Biochemist: The target is protein RnfH from Haemophilus influenzae: MNQINIEIAYAFPERYYLKSFQVDEGITVQTAITQSGILSQFPEIDLSTNKIGIFSRPIKLTDVLKEGDRIEIYRPLLADPKEIRRKRAAEQAAAKDKEKGA

The starting binder is: SEEEREEEERFHLERVYHAFNMAKNRIRRGLSADELFRQLERLRREAPSEDFAAVVEEFLRQLRELRRRLQ

Here is the predicted structure of the unmutated complex.
């Protein structure tokens, strides 16, 4: 069985996890994550709730990995998208007030 | 539906925060973040709306400033 090199990444505001693994060709995303031991190291990761991707593309736990793939495990976002839109509007309003004040 | 829209927006932001945090921490360690800048540029183009693209633009600005300061 040929082996491939993959990476698994999990990022925090102040640090990150990034490790390389040599795995059997044909391995799925789910099996690679399980075999890595990352779930024991970070017990807060739950594959039923944490979203997963490969280098900015959506992927399913059943998809097969290819040479050089990086599995990205995303932390759940606590911020509400409505809050993002509201903050953006407030920031734009503040910037306009500064321009007018000139 | 509105729930589906918000879920897509949340997923986009989760990917953005991941790439931002990876890049920020790599820059602070003096490591290359070039691939993460490219990833963030892609995320900016794929943003579900202009408000979310602007979040990515602000993160890119912060990362460029951080990199410049530490050079």
């Amino acid at each position: 069985m040929n082996q491939i090199n993959i990476e698994i990444a999990y990022a925090f505001p102040e640090r990150y996890y990034l490790k390389s693994f040599q795995v059997d060709e044909g391995i799925t995303v789910q099996t690679a994550i399980t075999q890595s031991g990352i779930l024991s190291q970070f017990p807060e990761i739950d594959l039923s709730t944490n979203k997963i991707g490969i280098f900015s593309r959506p992927i399913k736990l059943t998809d097969v990995l290819k040479e050089g793939d990086r599995i990205e495990i995303y932390r759940p976002l606590l911020a509400d998208p409505k809050e993002i839109r509201r903050k953006r509007a407030a920031e734009q309003a503040a910037a306009k007030d500064k321009e007018k004040g000139a | 539906s509105e729930e589906e829209r918000e879920e897509e927006e949340r997923f986009h932001l989760e990917r953005v925060y991941h790439a931002f945090n990876m890049a920020k921490n790599r820059i602070r360690r003096g490591l290359s973040a070039d691939e993460l800048f490219r990833q963030l540029e892609r995320l900016r183009r794929e943003a579900p709306s202009e408000d979310f693209a602007a979040v990515v633009e602000e993160f890119l600005r912060q990362l460029r400033e951080l990199r410049r300061r530490l050079q």

Structural biologist: All structures and binding changes described here are predictions, not measurements.

Biochemist: What does N25F do in the first trial?

Structural biologist: Binder Asn25 hydrogen-bonds to the backbone of target Phe12 and Arg15 and lies against target Glu14, Arg15 and Tyr16. With phenylalanine, predicted binding is essentially unchanged. The ring touches only Tyr16, so those hydrogen bonds seem dispensable. The starting design stays.

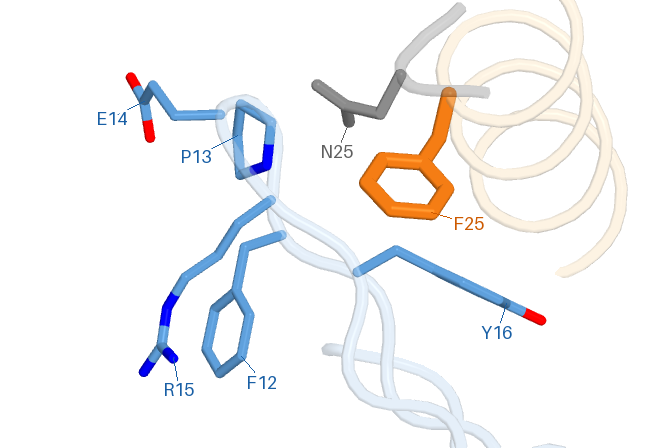
N25F near target Phe12 and Tyr16, with the old side chain gray, the new one orange and target residues blue. Each close-up shows one of several predicted models, with close polar atoms joined by dashes; the description keeps to bonds found in a majority of the models.

Biochemist: And R15E/N21I/Q39I?

Structural biologist: Binder Arg15 contacts target Ser56 and Tyr74, Asn21 rests on target Phe12 and Pro13, and Gln39 hydrogen-bonds to target Ser56 and Glu72. The combination is computed to be very unfavorable. No reliable bound arrangement emerges, so the cause is unclear.

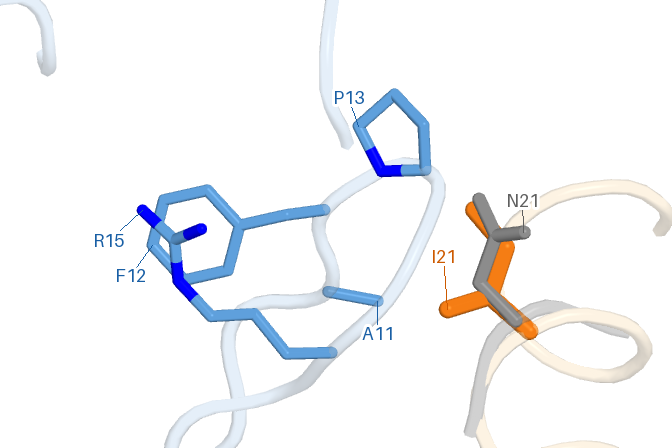
N21I beside target Phe12 and Pro13.

Biochemist: What about K24Y/F52M?

Structural biologist: Binder Lys24 hydrogen-bonds to the backbone of target Pro13, while Phe52 sits against target Pro81, Ile84 and Arg85. The pair is predicted to be harmless, but is not kept. Tyrosine just grazes Pro13; methionine retains Pro81 and Ile84, perhaps enough to cover that hydrophobic patch.

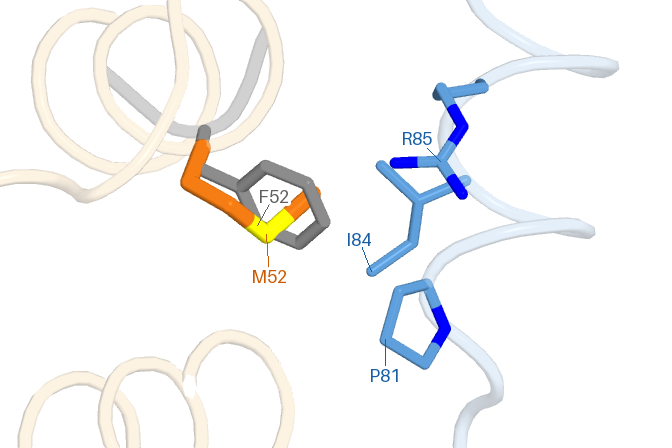
F52M with target Pro81, Ile84 and Arg85.

Biochemist: How does K24E/N25F/Q39E fare?

Structural biologist: Binder Lys24 and Asn25 hold the target backbone around Pro13, and Gln39 bonds to target Ser56 and Glu72. Predicted binding is greatly reduced, with no credible placement of the binder. Since N25F alone is tolerated, I suspect the added glutamates or the combination.

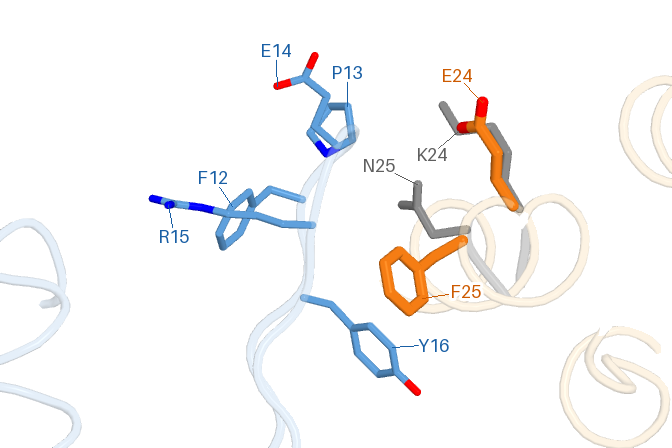
N25F and K24E along target Phe12 through Tyr16.

Biochemist: What does F11Y change?

Structural biologist: Phe11, in the binder's first helix, nestles against target Lys51, Pro58 and Tyr74. The substitution is computed to be neutral and is not adopted. Tyrosine keeps those neighbors and hydrogen-bonds to the backbone of target Ile52, which may only repay the cost of taking its hydroxyl out of water.

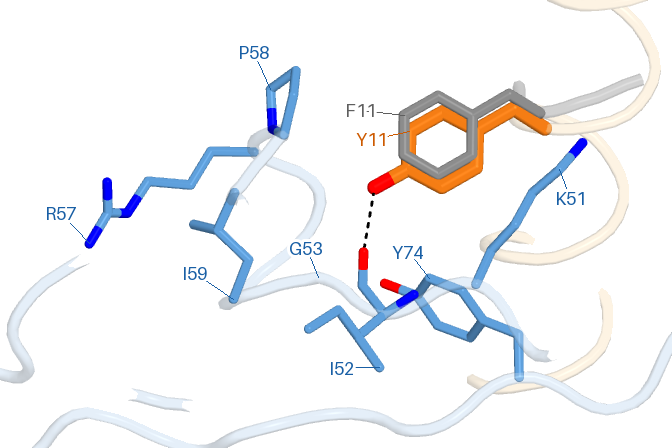
F11Y among target Lys51, Ile52, Pro58 and Tyr74.

Biochemist: And E14I/R28L?

Structural biologist: Binder Glu14 forms a salt bridge with target Lys51 and contacts Tyr74, Pro76 and Leu77; binder Arg28 pairs with the target's own Glu14. Predicted binding is about the same, so neither substitution is kept. Leucine has no lasting contact, while isoleucine's packing against Tyr74 and Leu77 may offset the lost salt bridges.

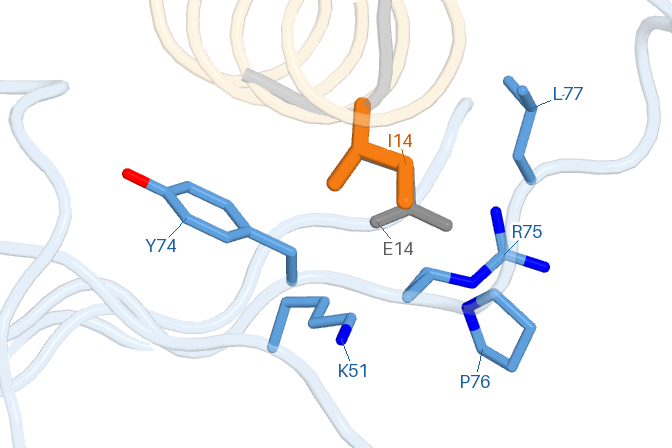
E14I near target Lys51, Tyr74 and Leu77.

Biochemist: What happens with R10F/H18L?

Structural biologist: Binder Arg10 leans on target Leu77 and Pro81, and His18 on target Ala9, Glu72 and Tyr74. This variant is far less likely to bind, by the model. It yields no trustworthy structure, and either substitution could be responsible.

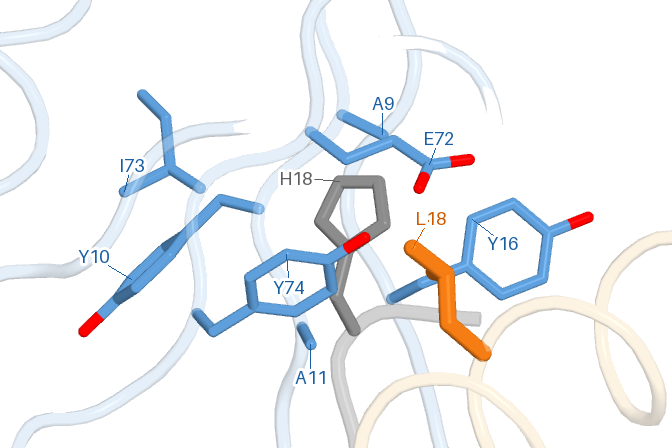
H18L facing target Ala9, Glu72 and Tyr74.

Biochemist: And N25F/Q39R?

Structural biologist: Binder Asn25 bonds to the backbone of target Phe12 and Arg15, and Gln39, in the second helix, to target Ser56 and Glu72. The pair is predicted to be very harmful, leaving no dependable pose. N25F alone is neutral, which points to Q39R, at least in this pairing; arginine may be too long there.

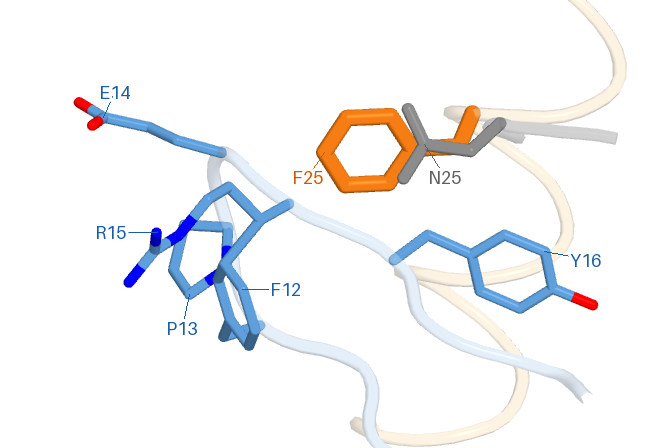
N25F near target Phe12, Arg15 and Tyr16.

Biochemist: How about E14Q/K24E?

Structural biologist: Binder Glu14 pairs with target Lys51, and Lys24 bonds to the backbone of target Pro13. Predicted binding is reduced. Glutamine loses the salt bridge but bonds to the backbone of target Arg75, while the new glutamate hardly reaches Pro13. Glutamate cannot donate lysine's hydrogen bond and may be repelled by target Glu14, though its effect isn't isolated.

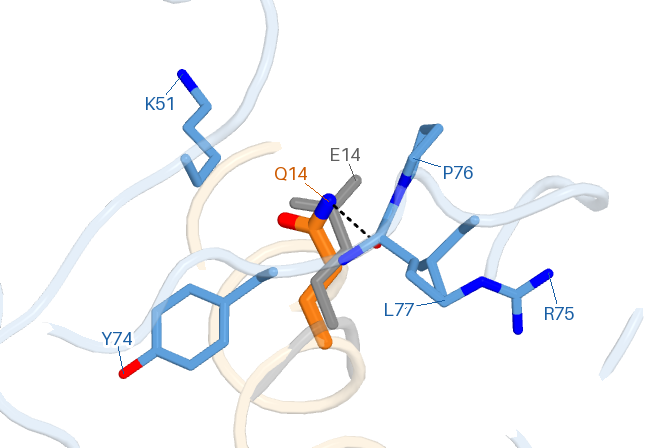
E14Q with target Lys51, Arg75 and Leu77.

Biochemist: What comes of R15L/K24I/F52V?

Structural biologist: Binder Arg15 meets target Ser56 and Tyr74, Lys24 meets target Pro13, and Phe52 covers target Pro81, Ile84 and Arg85. These substitutions are predicted to destabilize the complex severely. Leucine fits against target Ser56, Pro58 and Tyr74, but isoleucine only brushes Pro13 and valine loses the target helix. Valine's short reach may contribute.

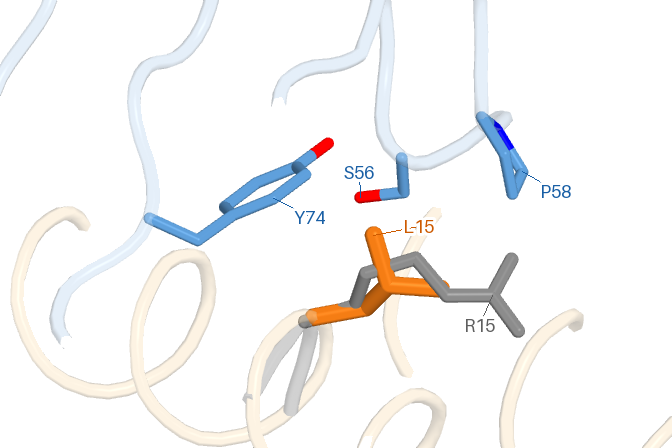
R15L beside target Ser56, Pro58 and Tyr74.

Biochemist: And H18F/R26A?

Structural biologist: Binder His18 lies on target Ala9, Glu72 and Tyr74, and Arg26 hydrogen-bonds to target Tyr16. Predicted binding is improved, making this the best design so far. Phenylalanine keeps histidine's partners and adds target Tyr10 and Ala11, while alanine loses contact. Broader hydrophobic cover of the target's strands is a plausible reason, though the substitutions come together.

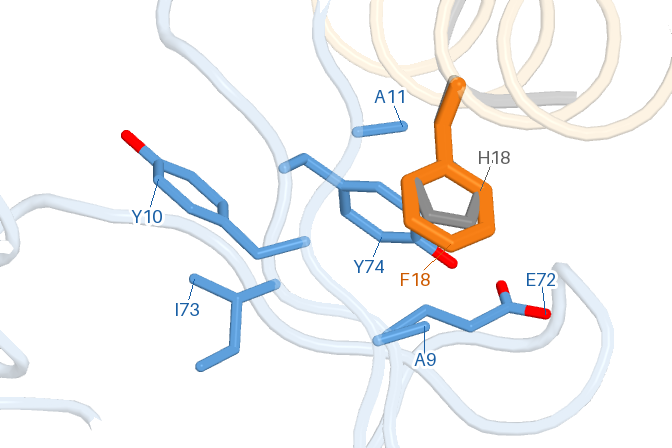
H18F over target Ala9, Tyr10, Ala11 and Tyr74.

Biochemist: On that background, what does R15M do?

Structural biologist: Binder Arg15 hydrogen-bonds to the backbone of target Ser56 and touches Tyr74. The substitution is computed to be favorable and is carried forward. Methionine gives up the bond but rests against target Ser56, Pro58 and Tyr74, and binder Arg42 now bonds to that backbone. The proline and tyrosine rings probably prefer an uncharged, flexible neighbor.

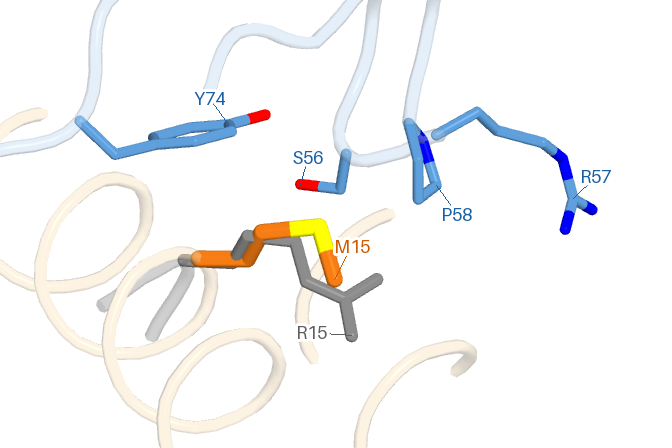
R15M with target Ser56, Pro58 and Tyr74.

Biochemist: What about S32D/E35S/Q39R?

Structural biologist: Binder Ser32, in a loop, has no regular partner; Glu35 pairs with target Arg70, and Gln39 hydrogen-bonds to target Ser56 and Arg70. Predicted binding is sharply reduced. Neither Asp32 nor Ser35 engages the target, and Arg39 gains a salt bridge to target Glu72. Losing both links to Arg70 may outweigh it.

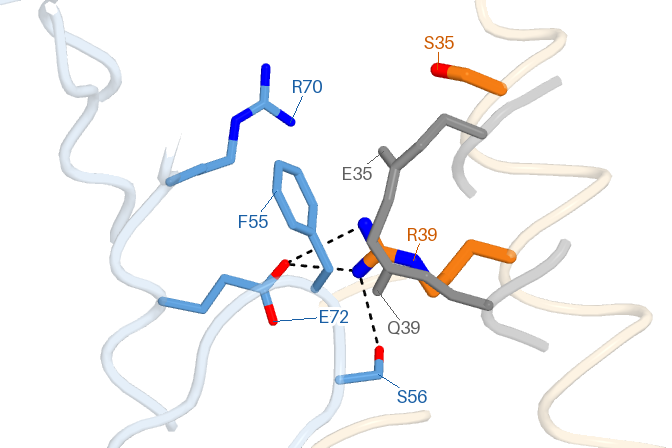
Q39R and E35S near target Ser56, Arg70 and Glu72.

Biochemist: And F18H/N25V/E35D?

Structural biologist: Binder Phe18 covers target Ala9, Ala11, Glu72 and Tyr74, Asn25 touches target Tyr16, and Glu35 contacts target Phe55 and Arg70. The set is predicted to be harmless, but is not retained. Histidine loses Ala11, aspartate keeps the Arg70 salt bridge, and valine adds target Glu14 and Arg15. That packing might compensate for giving up phenylalanine.

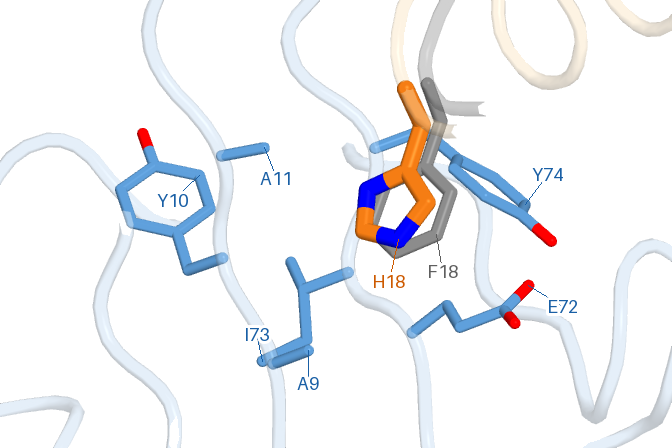
F18H facing target Ala9, Ala11 and Tyr74.

Biochemist: How does E35W/Q39R/D51Q do?

Structural biologist: Binder Glu35 and Gln39 both engage target Arg70, and Asp51 pairs with target Arg85. This trial is computed to be strongly unfavorable. Tryptophan lies against Arg70 and glutamine along the target helix, without either salt bridge. Binder Arg39 pairs with target Glu72 but sits near Arg70, suggesting repulsion with no acidic Glu35 to soften it.

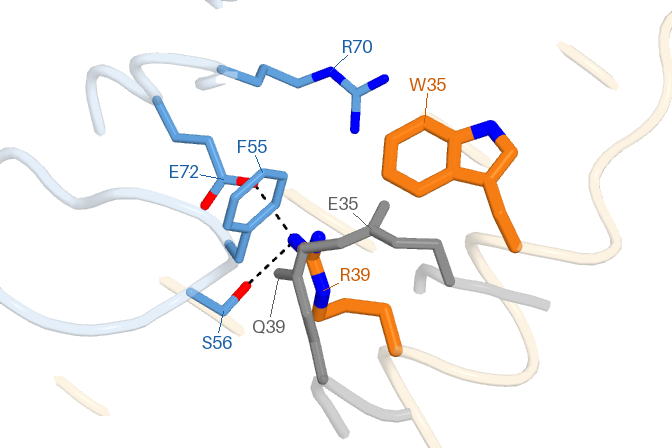
Q39R and E35W beside target Phe55, Arg70 and Glu72.

Biochemist: What happens with F11W/A26M/V56A?

Structural biologist: Binder Phe11 touches target Lys51, Pro58 and Tyr74; binder Ala26 and Val56 make no consistent target contact. The result is more likely to bind, by the model, and becomes the best design so far. Tryptophan keeps those partners and adds target Ile52, while the other two remain out of contact. The larger ring may fill the site better, though indirect effects of the others are possible.

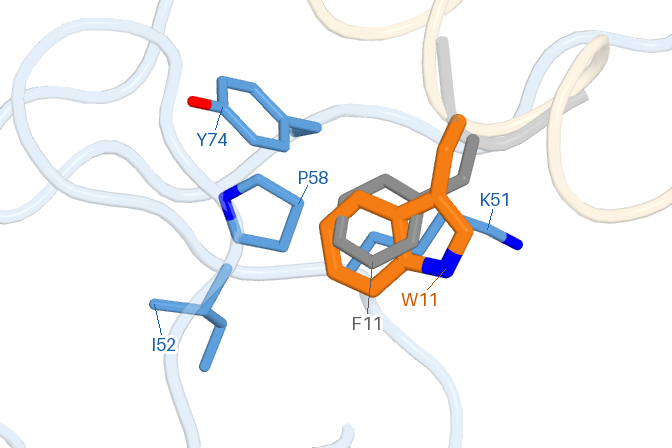
F11W among target Lys51, Ile52, Pro58 and Tyr74.

Biochemist: And E9Y/E14Q/K24T?

Structural biologist: Binder Glu9 and Glu14 form salt bridges with target Arg85 and Lys51, respectively, and Lys24 bonds to target Pro13. Predicted binding is effectively unchanged, and the set is dropped. Threonine skims Pro13, while tyrosine hydrogen-bonds to Arg85 and glutamine to the backbone of target Arg75, perhaps replacing what the salt bridges supply.

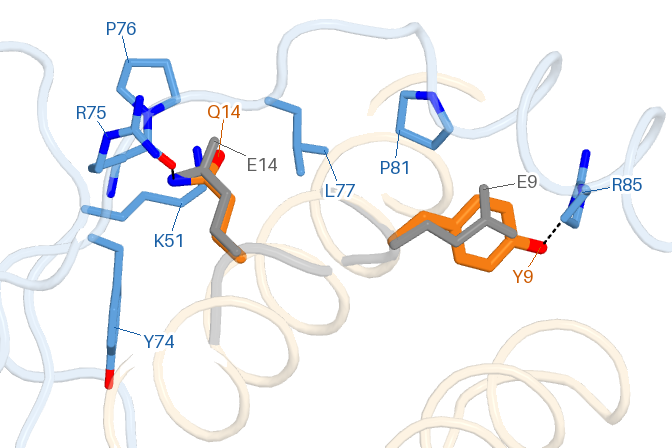
E14Q and E9Y with target Lys51, Arg75, Pro81 and Arg85.

Biochemist: What about M15L/K24R/R42D?

Structural biologist: Binder Met15 spans target Ser56, Arg57, Pro58 and Tyr74, Lys24 holds target Pro13, and Arg42 bonds to the backbone of target Phe55 and Ser56. The combination is predicted to destabilize the complex greatly. Arginine preserves the Pro13 contacts, but leucine loses Arg57 and Pro58, and aspartate disengages entirely. A looser grip on that target loop is the likely cause.

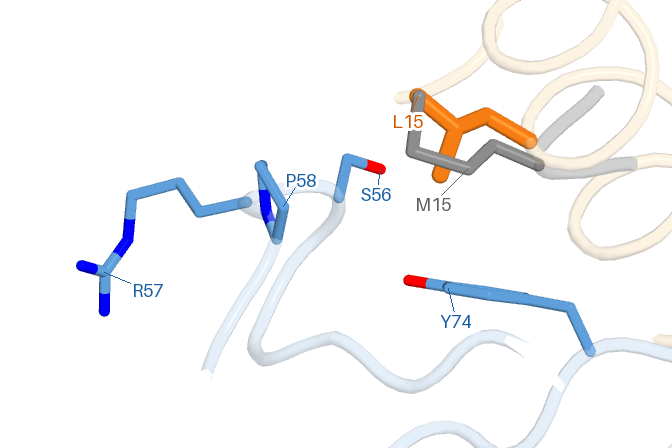
M15L beside target Ser56, Arg57, Pro58 and Tyr74.

Biochemist: Which design is best overall?

Structural biologist: The one carrying F11W/R15M/H18F/R26M/V56A. Its predicted binding is much improved over the start, with a confidently modelled interface: SEEEREEEERWHLEMVYFAFNMAKNMIRRGLSADELFRQLERLRREAPSEDFAAVAEEFLRQLRELRRRLQ

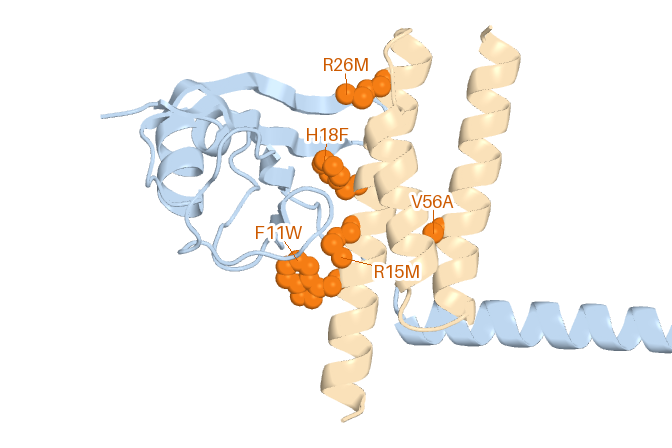
The final complex, with the target pale blue, the binder pale orange and side chains that differ from the start as orange spheres.

Biochemist: So what does this target want from a binder?

Structural biologist: The predictions favor hydrophobic side chains on the binder's first helix, surrounding target Tyr74: a large aromatic at 11, methionine at 15 and phenylalanine at 18. Only methionine's benefit is shown in isolation. On the second helix they favor hydrogen-bonding partners, with Gln39 reaching target Ser56, Arg70 and Glu72, and Arg42 reaching the target's loop backbone. Binder position 52 appears to need a sizeable hydrophobic residue against target Pro81 and Ile84.

Binder positions 14, 25 and 28 are more forgiving. The predictions argue against replacing Gln39, since every variant that does so fares far worse, although always alongside other substitutions. With the same caveat, they discourage leucine at 18, glutamate at 24, aspartate at 42 and valine at 52.